Designing a nanobody against a Chloroflexota plasmid stabilization protein

The target was a plasmid stabilization protein from unclassified Chloroflexota, possibly a single domain of it: MARAIRYHEQFRQDLDERVRWLARDRSPEQSESLQRELRAFIKRVTAFPGLGEEVEKIDTISYRVRLLGEPLPYLVWYSYDEADADGAVSLLMLLHEAQDRARFDPHRFDDE

The starting nanobody, numbered sequentially rather than by an antibody scheme, was: EVQLVESGGGLVQAGGSLRLSCVASGITSRLRLMAWYRQPPGNERDWVATILGDQESVADSVKGRFTVSRDNAKNTLYLQMNSLEPEDTATYYCWDWKHRIWGQGTLVTVSS

Structure prediction before any mutation:
Amino acid sequence: MARAIRYHEQFRQDLDERVRWLARDRSPEQSESLQRELRAFIKRVTAFPGLGEEVEKIDTISYRVRLLGEPLPYLVWYSYDEADADGAVSLLMLLHEAQDRARFDPHRFDDE
Amino acid sequence: EVQLVESGGGLVQAGGSLRLSCVASGITSRLRLMAWYRQPPGNERDWVATILGDQESVADSVKGRFTVSRDNAKNTLYLQMNSLEPEDTATYYCWDWKHRIWGQGTLVTVSS
């Protein structure tokens, strides 16, 4: 049974910016590859939300990170409620490996 | 408390090799969420390599020349650097994602 997906606004902004940058400054093929790998990740993580590595847990909410498939150096930050088997998987941020990962703060996503 | 200590830096001629070590102490015994960064003189820190669970990646600029690995028994993360170039000159840092800490760095100088 697959969980629903929820897109945080920050993730939508991250994805839009990266898709446009790749298409403009690299190639349409790299932009399409990112989007394809993201769809594959979403399919897997909604079926198996423990797929990524847990960075932090606040109460019952697990905050995790996963590298997207090769050759892409992108990280997806996401969360889900371990105590709610029917709860959504929330996509929080999309980061390039070169970006400052210290910017991640789970509390900025506490908006229930 | 988690502490990271890098070692293995030094002066090396172009074309040479070095192996950097990052010894982790404290509760980070599995080395699952770690990365190498480097800071060239007068520049910002740049990402070099990541270990994230069973996934690994390296920056495009060092692909084929640098390899990241770990030895959980020694609680040590490694960066094997081959075919070194003067542009690889930098202070190299390891980073622990879970605890958001840096090591103090180890200087690598590559002479032409």
């Amino acid at each position: 049974m697959a969980r629903a997906i929820r897109y945080h606004e920050q993730f939508r902004q991250d994805l839009d910016e990266r898709v446009r940058w790749l298409a403009r400054d690299r190639s349409p093929e790299q932009s399409e590859s990112l989007q394809r790998e993201l769809r594959a990740f979403i399919k897997r993580v909604t079926a198996f939300p423990g797929l990524g590595e847990e960075v932090e847990k606040i109460d019952t909410i697990s905050y995790r990170v996963r590298l997207l498939g090769e050759p892409l150096p992108y990280l997806v930050w996401y969360s889900y409620d371990e105590a709610d088997a029917d709860g959504a998987v929330s996509l929080l941020m999309l980061l390039h490996e070169a970006q400052d990962r210290a910017r991640f703060d789970p509390h900025r996503f506490d908006d229930e | 408390e988690v502490q990271l200590v890098e070692s293995g830096g030094g002066l090396v001629q172009a074309g040479g090799s070095l192996r950097l070590s990052c010894v982790a102490s404290g509760i980070t015994s599995r080395l699952r969420l770690m990365a190498w960064y480097r800071q060239p003189p007068g520049n910002e820190r740049d990402w070099v390599a990541t270990i994230l669970g069973d996934q690994e990646s390296v920056a495009d600029s060092v692909k084929g020349r640098f390899t990241v690995s770990r030895d959980n028994a020694k609680n040590t993360l490694y960066l094997q650097m081959n075919s070194l170039e003067p542009e690889d000159t930098a202070t190299y840092y390891c980073w622990d994602w879970k605890h958001r800490i840096w090591g103090q760095g180890t200087l690598v100088t590559v002479s032409s």

All structures and changes in binding described here were computed, not measured.

The first trial made the nanobody mutation Q55I in CDR2. Q55 had rested against target R66 and L67 and donated a hydrogen bond to the L67 backbone. The mutation was predicted to weaken binding greatly, and the starting design remained the baseline. No reliable complex emerged. Isoleucine has no polar side-chain group, so the backbone bond may have been an important anchor.

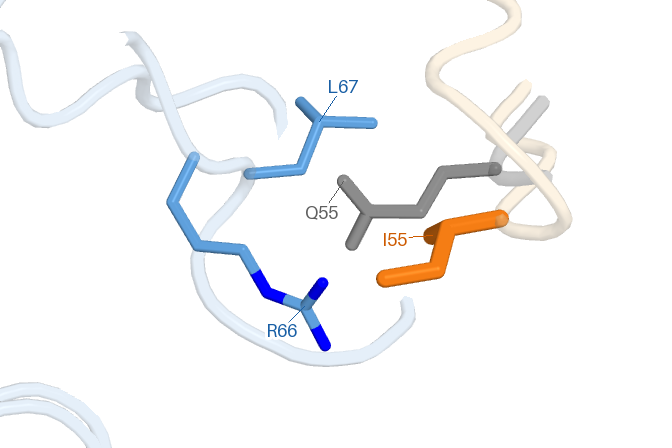
Q55I beside target R66 and L67, with the old side chain in gray, the new one in orange and target residues in blue. Here and below, any dashes link polar atoms that lie close in one sampled model; the text follows the consensus of the predictions, so the two can differ.

Trial 2 tested K98G in CDR3, where the lysine only grazed target V55. The modelled interface deteriorated. Glycine made no lasting contact, and binder L33 shifted from target E53 and V55 to L75, while binder S57 lost its hydrogen bond to target E97. Removing the side chain may have loosened the loop.

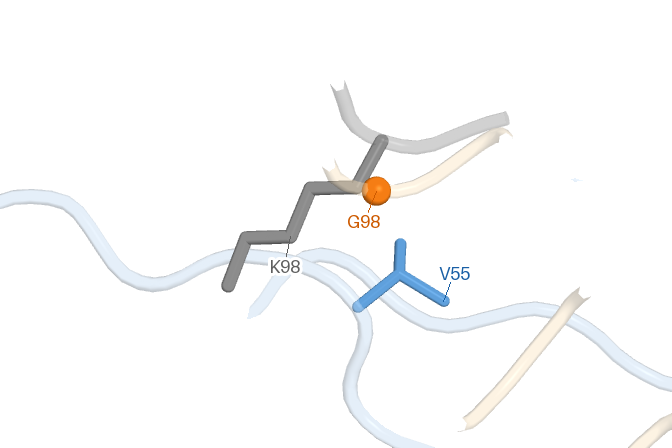
K98G near target V55, with the old binder superimposed on the new pose.

Trial 3 introduced E56T at a CDR2 position with no stable target contact. Predicted binding was essentially unchanged, and the mutation was not kept. Threonine merely brushed target L67 and E70, as suits a peripheral site.

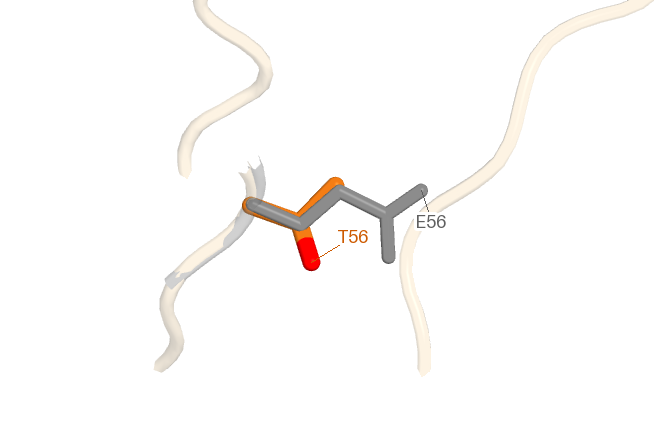
E56T, with no target residue near enough to show.

Trial 4 combined T50I+D54N in CDR2. T50 had formed hydrogen bonds with target E97 and R101, while D54 lightly touched target E53. The modelled interface held level, so the baseline stood. I50 packed against target L67, N54 had no steady partner, and binder S57 lost its bond to target E97. New hydrophobic contact may have offset the lost polar bonds.

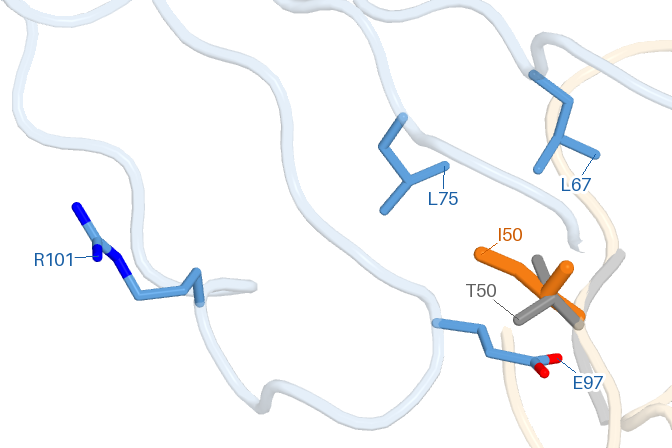
T50I among target L67, L75, E97 and R101.

In trial 5, L52Y replaced a CDR2 leucine that lay against target E53, V65, R66 and L67. Predicted binding fell sharply, and the nanobody could not be placed with confidence. The leucine probably fitted this patch closely, leaving little room for an aromatic ring.

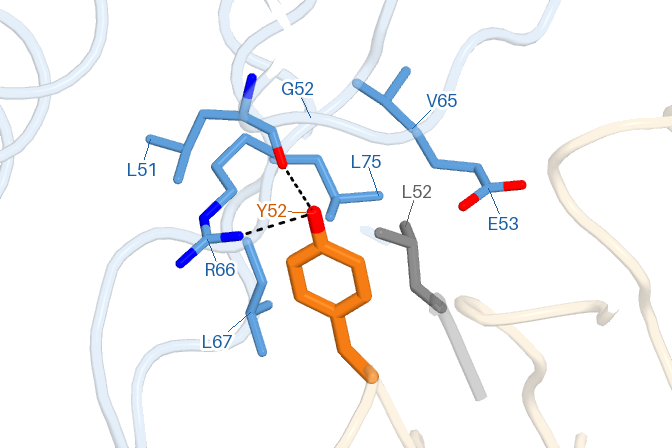
L52Y with target L51, G52, E53, V65, R66, L67 and L75.

Trial 6 made W95Y in CDR3, where tryptophan had only glancing contact with target R101 and A102. The modelled interface improved, and this design became the baseline. Y95 packed on target R101, as did the binder's framework residue Y37. Binder L33 and W97 gained contact with target F104, giving up target E53 and V55, and target W77, respectively. The smaller ring may have let the surrounding aromatics settle around the arginine, whose flat, charged end pairs well with them.

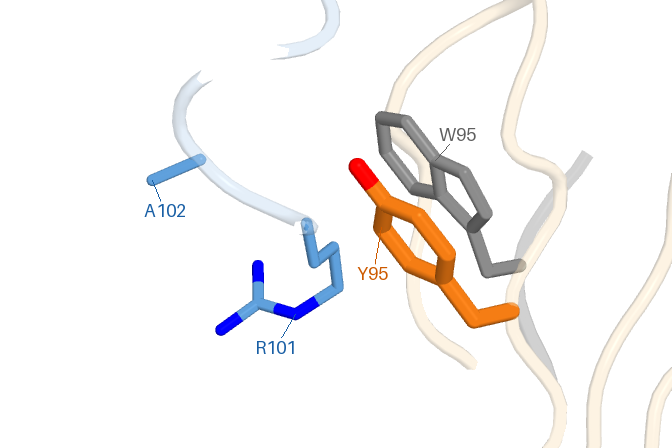
W95Y next to target R101 and A102.

Trial 7 tested V58P, just beyond the CDR2 contacts, at a residue with no consistent target partner. The mutation was predicted to weaken binding severely, and no dependable pose was found. Contacts do not explain this, but proline may have distorted the backbone supporting the loop.

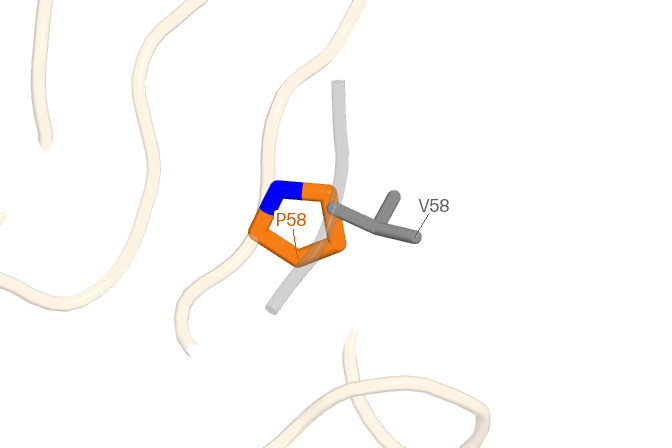
V58P, with no target residue within drawing range.

Trial 8 introduced L33F in CDR1, where leucine now packed on target F104. Predicted binding stayed about the same, and leucine was retained. Phenylalanine lay against target V55 and V65 instead, apparently trading one hydrophobic contact for another.

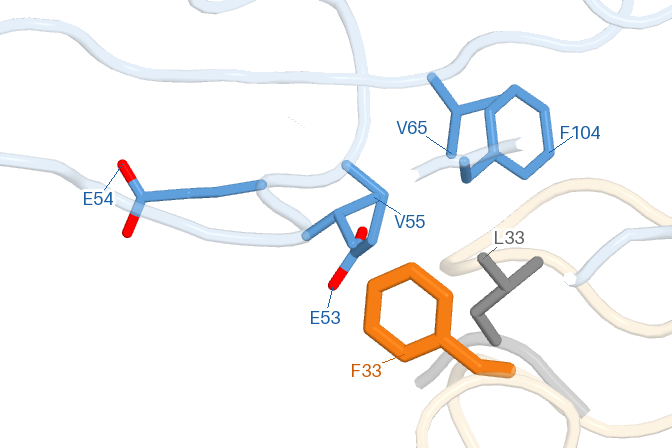
L33F with target E53, E54, V55, V65 and F104.

Trial 9 paired D54G+Y95W. In the current baseline, D54 formed a salt bridge with target R66, and Y95 packed on target R101. The modelled interface deteriorated markedly. G54 had no stable contact, W95 still met target R101, and binder T50 gained packing on target E97 as binder S57 lost its bond there. Undoing trial 6 probably cost something, and glycine may have added to the loss by making CDR2 more flexible.

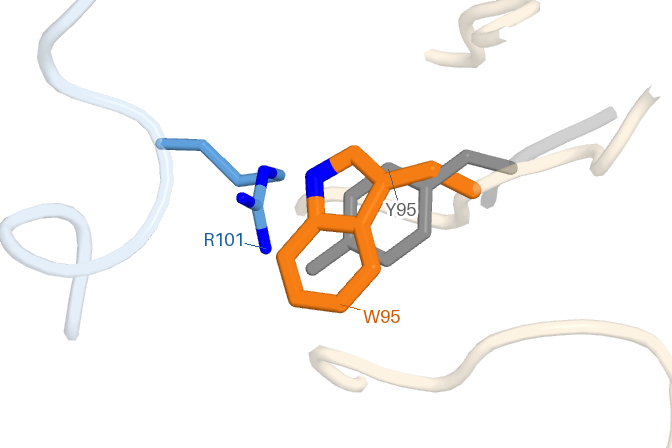
Y95W beside target R101.

In trial 10, S57N altered the CDR2 serine that was hydrogen-bonded to target E97. There was no appreciable change in predicted binding, and the baseline stayed. Asparagine kept that bond and added one to the backbone of target L72, while binder R100 bonded to the backbone of target F104. Extra hydrogen bonds can bring little, since polar groups must shed water to form them.

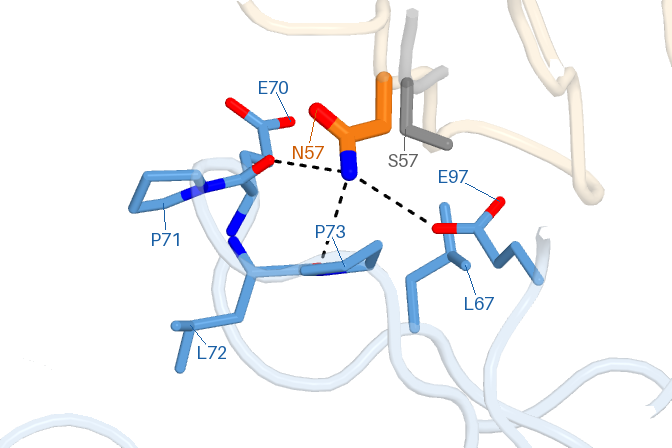
S57N among target L67, E70, P71, L72, P73 and E97.

Trial 11 returned to the noncontacting valine with V58R. This was predicted to weaken binding. Arginine found no steady partner either, but binder Y37 exchanged its bond to the target E97 backbone for one to R101, and binder W102 lost its packing on target R101. As with proline, the effect seemed indirect, suggesting that valine helps support the binding surface.

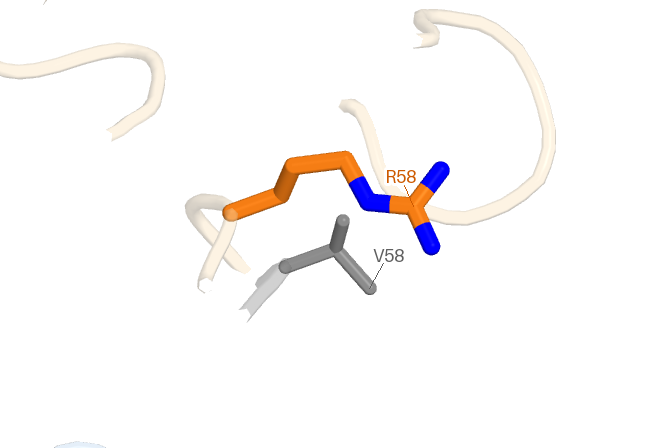
V58R, with no target residue close enough to appear.

Trial 12 combined L33N+D54L, replacing the residues that packed on target F104 and paired with target R66, respectively. The modelled interface deteriorated greatly, leaving no trustworthy pose. A polar group at a hydrophobic contact and a hydrophobic group in place of a charge could each have been responsible.

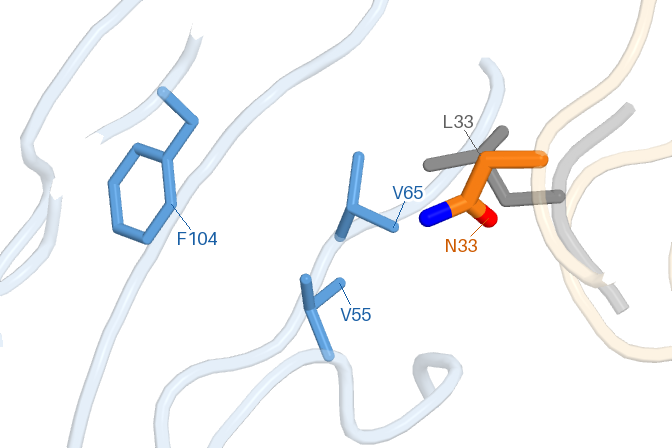
L33N near target V55, V65 and F104.

Trial 13 tested L33F+Q55G. L33 had contacted target F104, while Q55 lay on target R66 and L67 and bonded to the L67 backbone. Predicted binding dropped steeply, and the complex could not be modelled reliably. Because L33F alone had been neutral on this baseline, Q55G was the likely cause. Like isoleucine, glycine cannot supply glutamine's side-chain hydrogen bond.

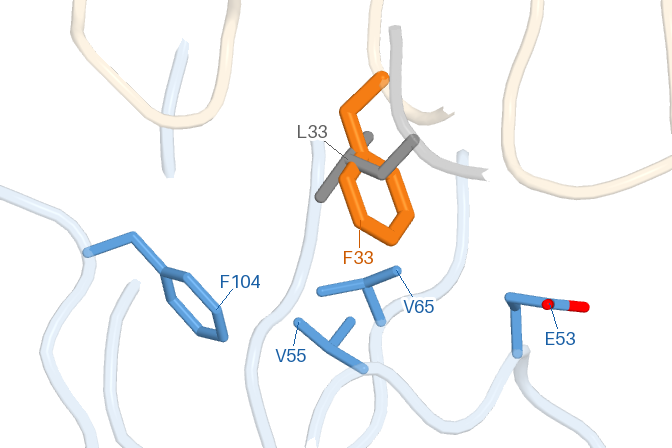
L33F with target E53, V55, V65 and F104.

Trial 14 made R32I+K98R. In CDR1, R32 had packed on target E53 and formed a salt bridge with it, while K98 skimmed target V55 and P106. The pair was predicted to strengthen binding and entered the baseline. I32 kept the packing on target E53. R98 packed on target V55, hydrogen-bonded to its backbone and formed a salt bridge with target E56. Binder L33 moved from target F104 to L75, and binder D54 lost its salt bridge. Arginine's reach and multiple donors plausibly suited this acidic strand, although neither mutation was tested alone.

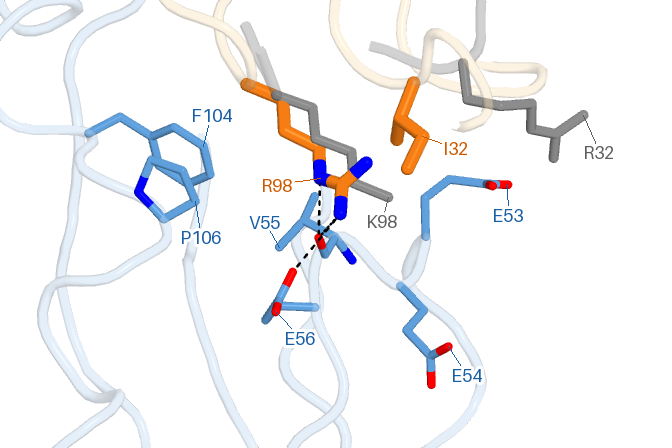
K98R and R32I with target E53, E54, V55, E56, F104 and P106.

Trial 15 combined L33M+L52T. L33 had packed on target L75, and L52 on target E53, V65, R66 and L67. The modelled interface deteriorated badly, with no credible pose. Threonine may have been too small and polar for the patch where tyrosine had seemed too large, but methionine's share could not be separated.

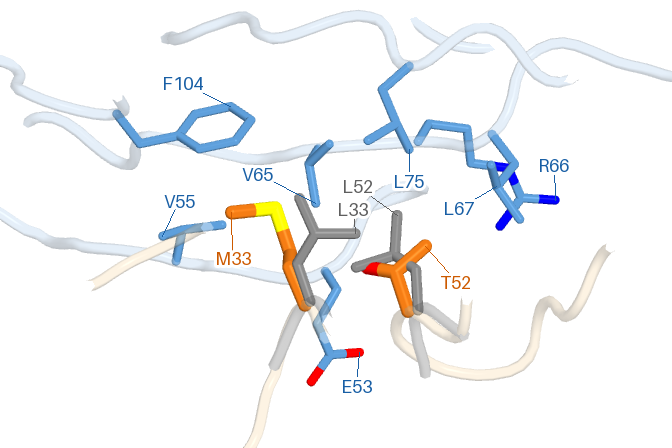
L52T and L33M with target E53, V55, V65, R66, L67, L75 and F104.

Trial 16 introduced T50H, at a threonine that both packed on and hydrogen-bonded to target E97. The mutation was predicted to weaken binding greatly. The nanobody adopted a different pose, in which histidine had no lasting contact. Since isoleucine had been tolerated alongside D54N, ring size and shape were a likelier cause than the lost bond.

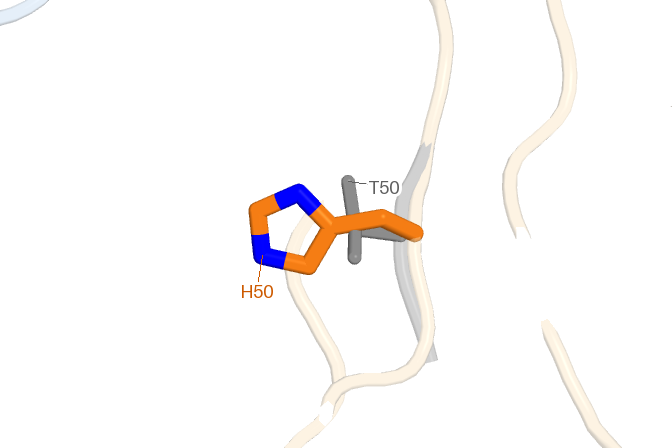
T50H, with the old binder overlaid on the new pose and no target residue near enough to draw.

The best design came from trial 14 and carried R32I+W95Y+K98R. It was predicted to bind much more strongly than the starting nanobody, with moderate confidence in the modelled interface.

Its sequence was: EVQLVESGGGLVQAGGSLRLSCVASGITSRLILMAWYRQPPGNERDWVATILGDQESVADSVKGRFTVSRDNAKNTLYLQMNSLEPEDTATYYCYDWRHRIWGQGTLVTVSS

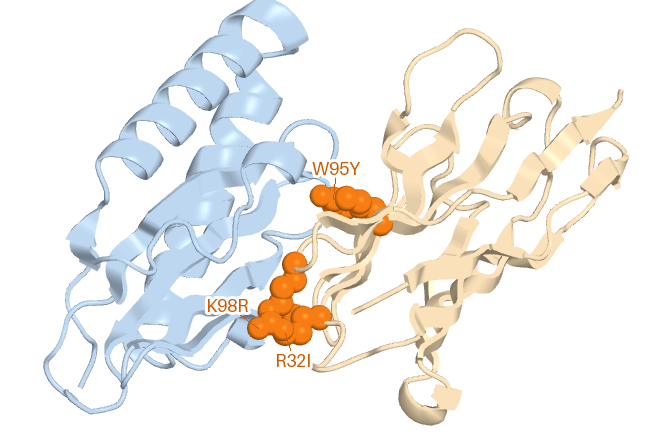
The final complex, with the target in pale blue, the binder in pale orange and the side chains that differ from the start as orange spheres.

Against this target, the predictions favored a binder with leucine at position 52 and glutamine at 55, covering the target's V65 to L67 strand and bonding to its backbone. They favored aromatics around target R101, supplied by binder Y37, W97, W102 and tyrosine rather than tryptophan at 95. Binder W47 packed near target E97, which took hydrogen bonds from compact polar residues at 50 and 57. The target's acidic E53 to E56 stretch suited arginine at 98 together with isoleucine at 32, while binder R30 and R100 paired with target E53 and D105. Binder position 33 accepted leucine or phenylalanine. The predictions argued against rings at 50 or 52, losing the glutamine at 55, glycine at 98, and proline or arginine at 58, even though that position made no steady contact with the target.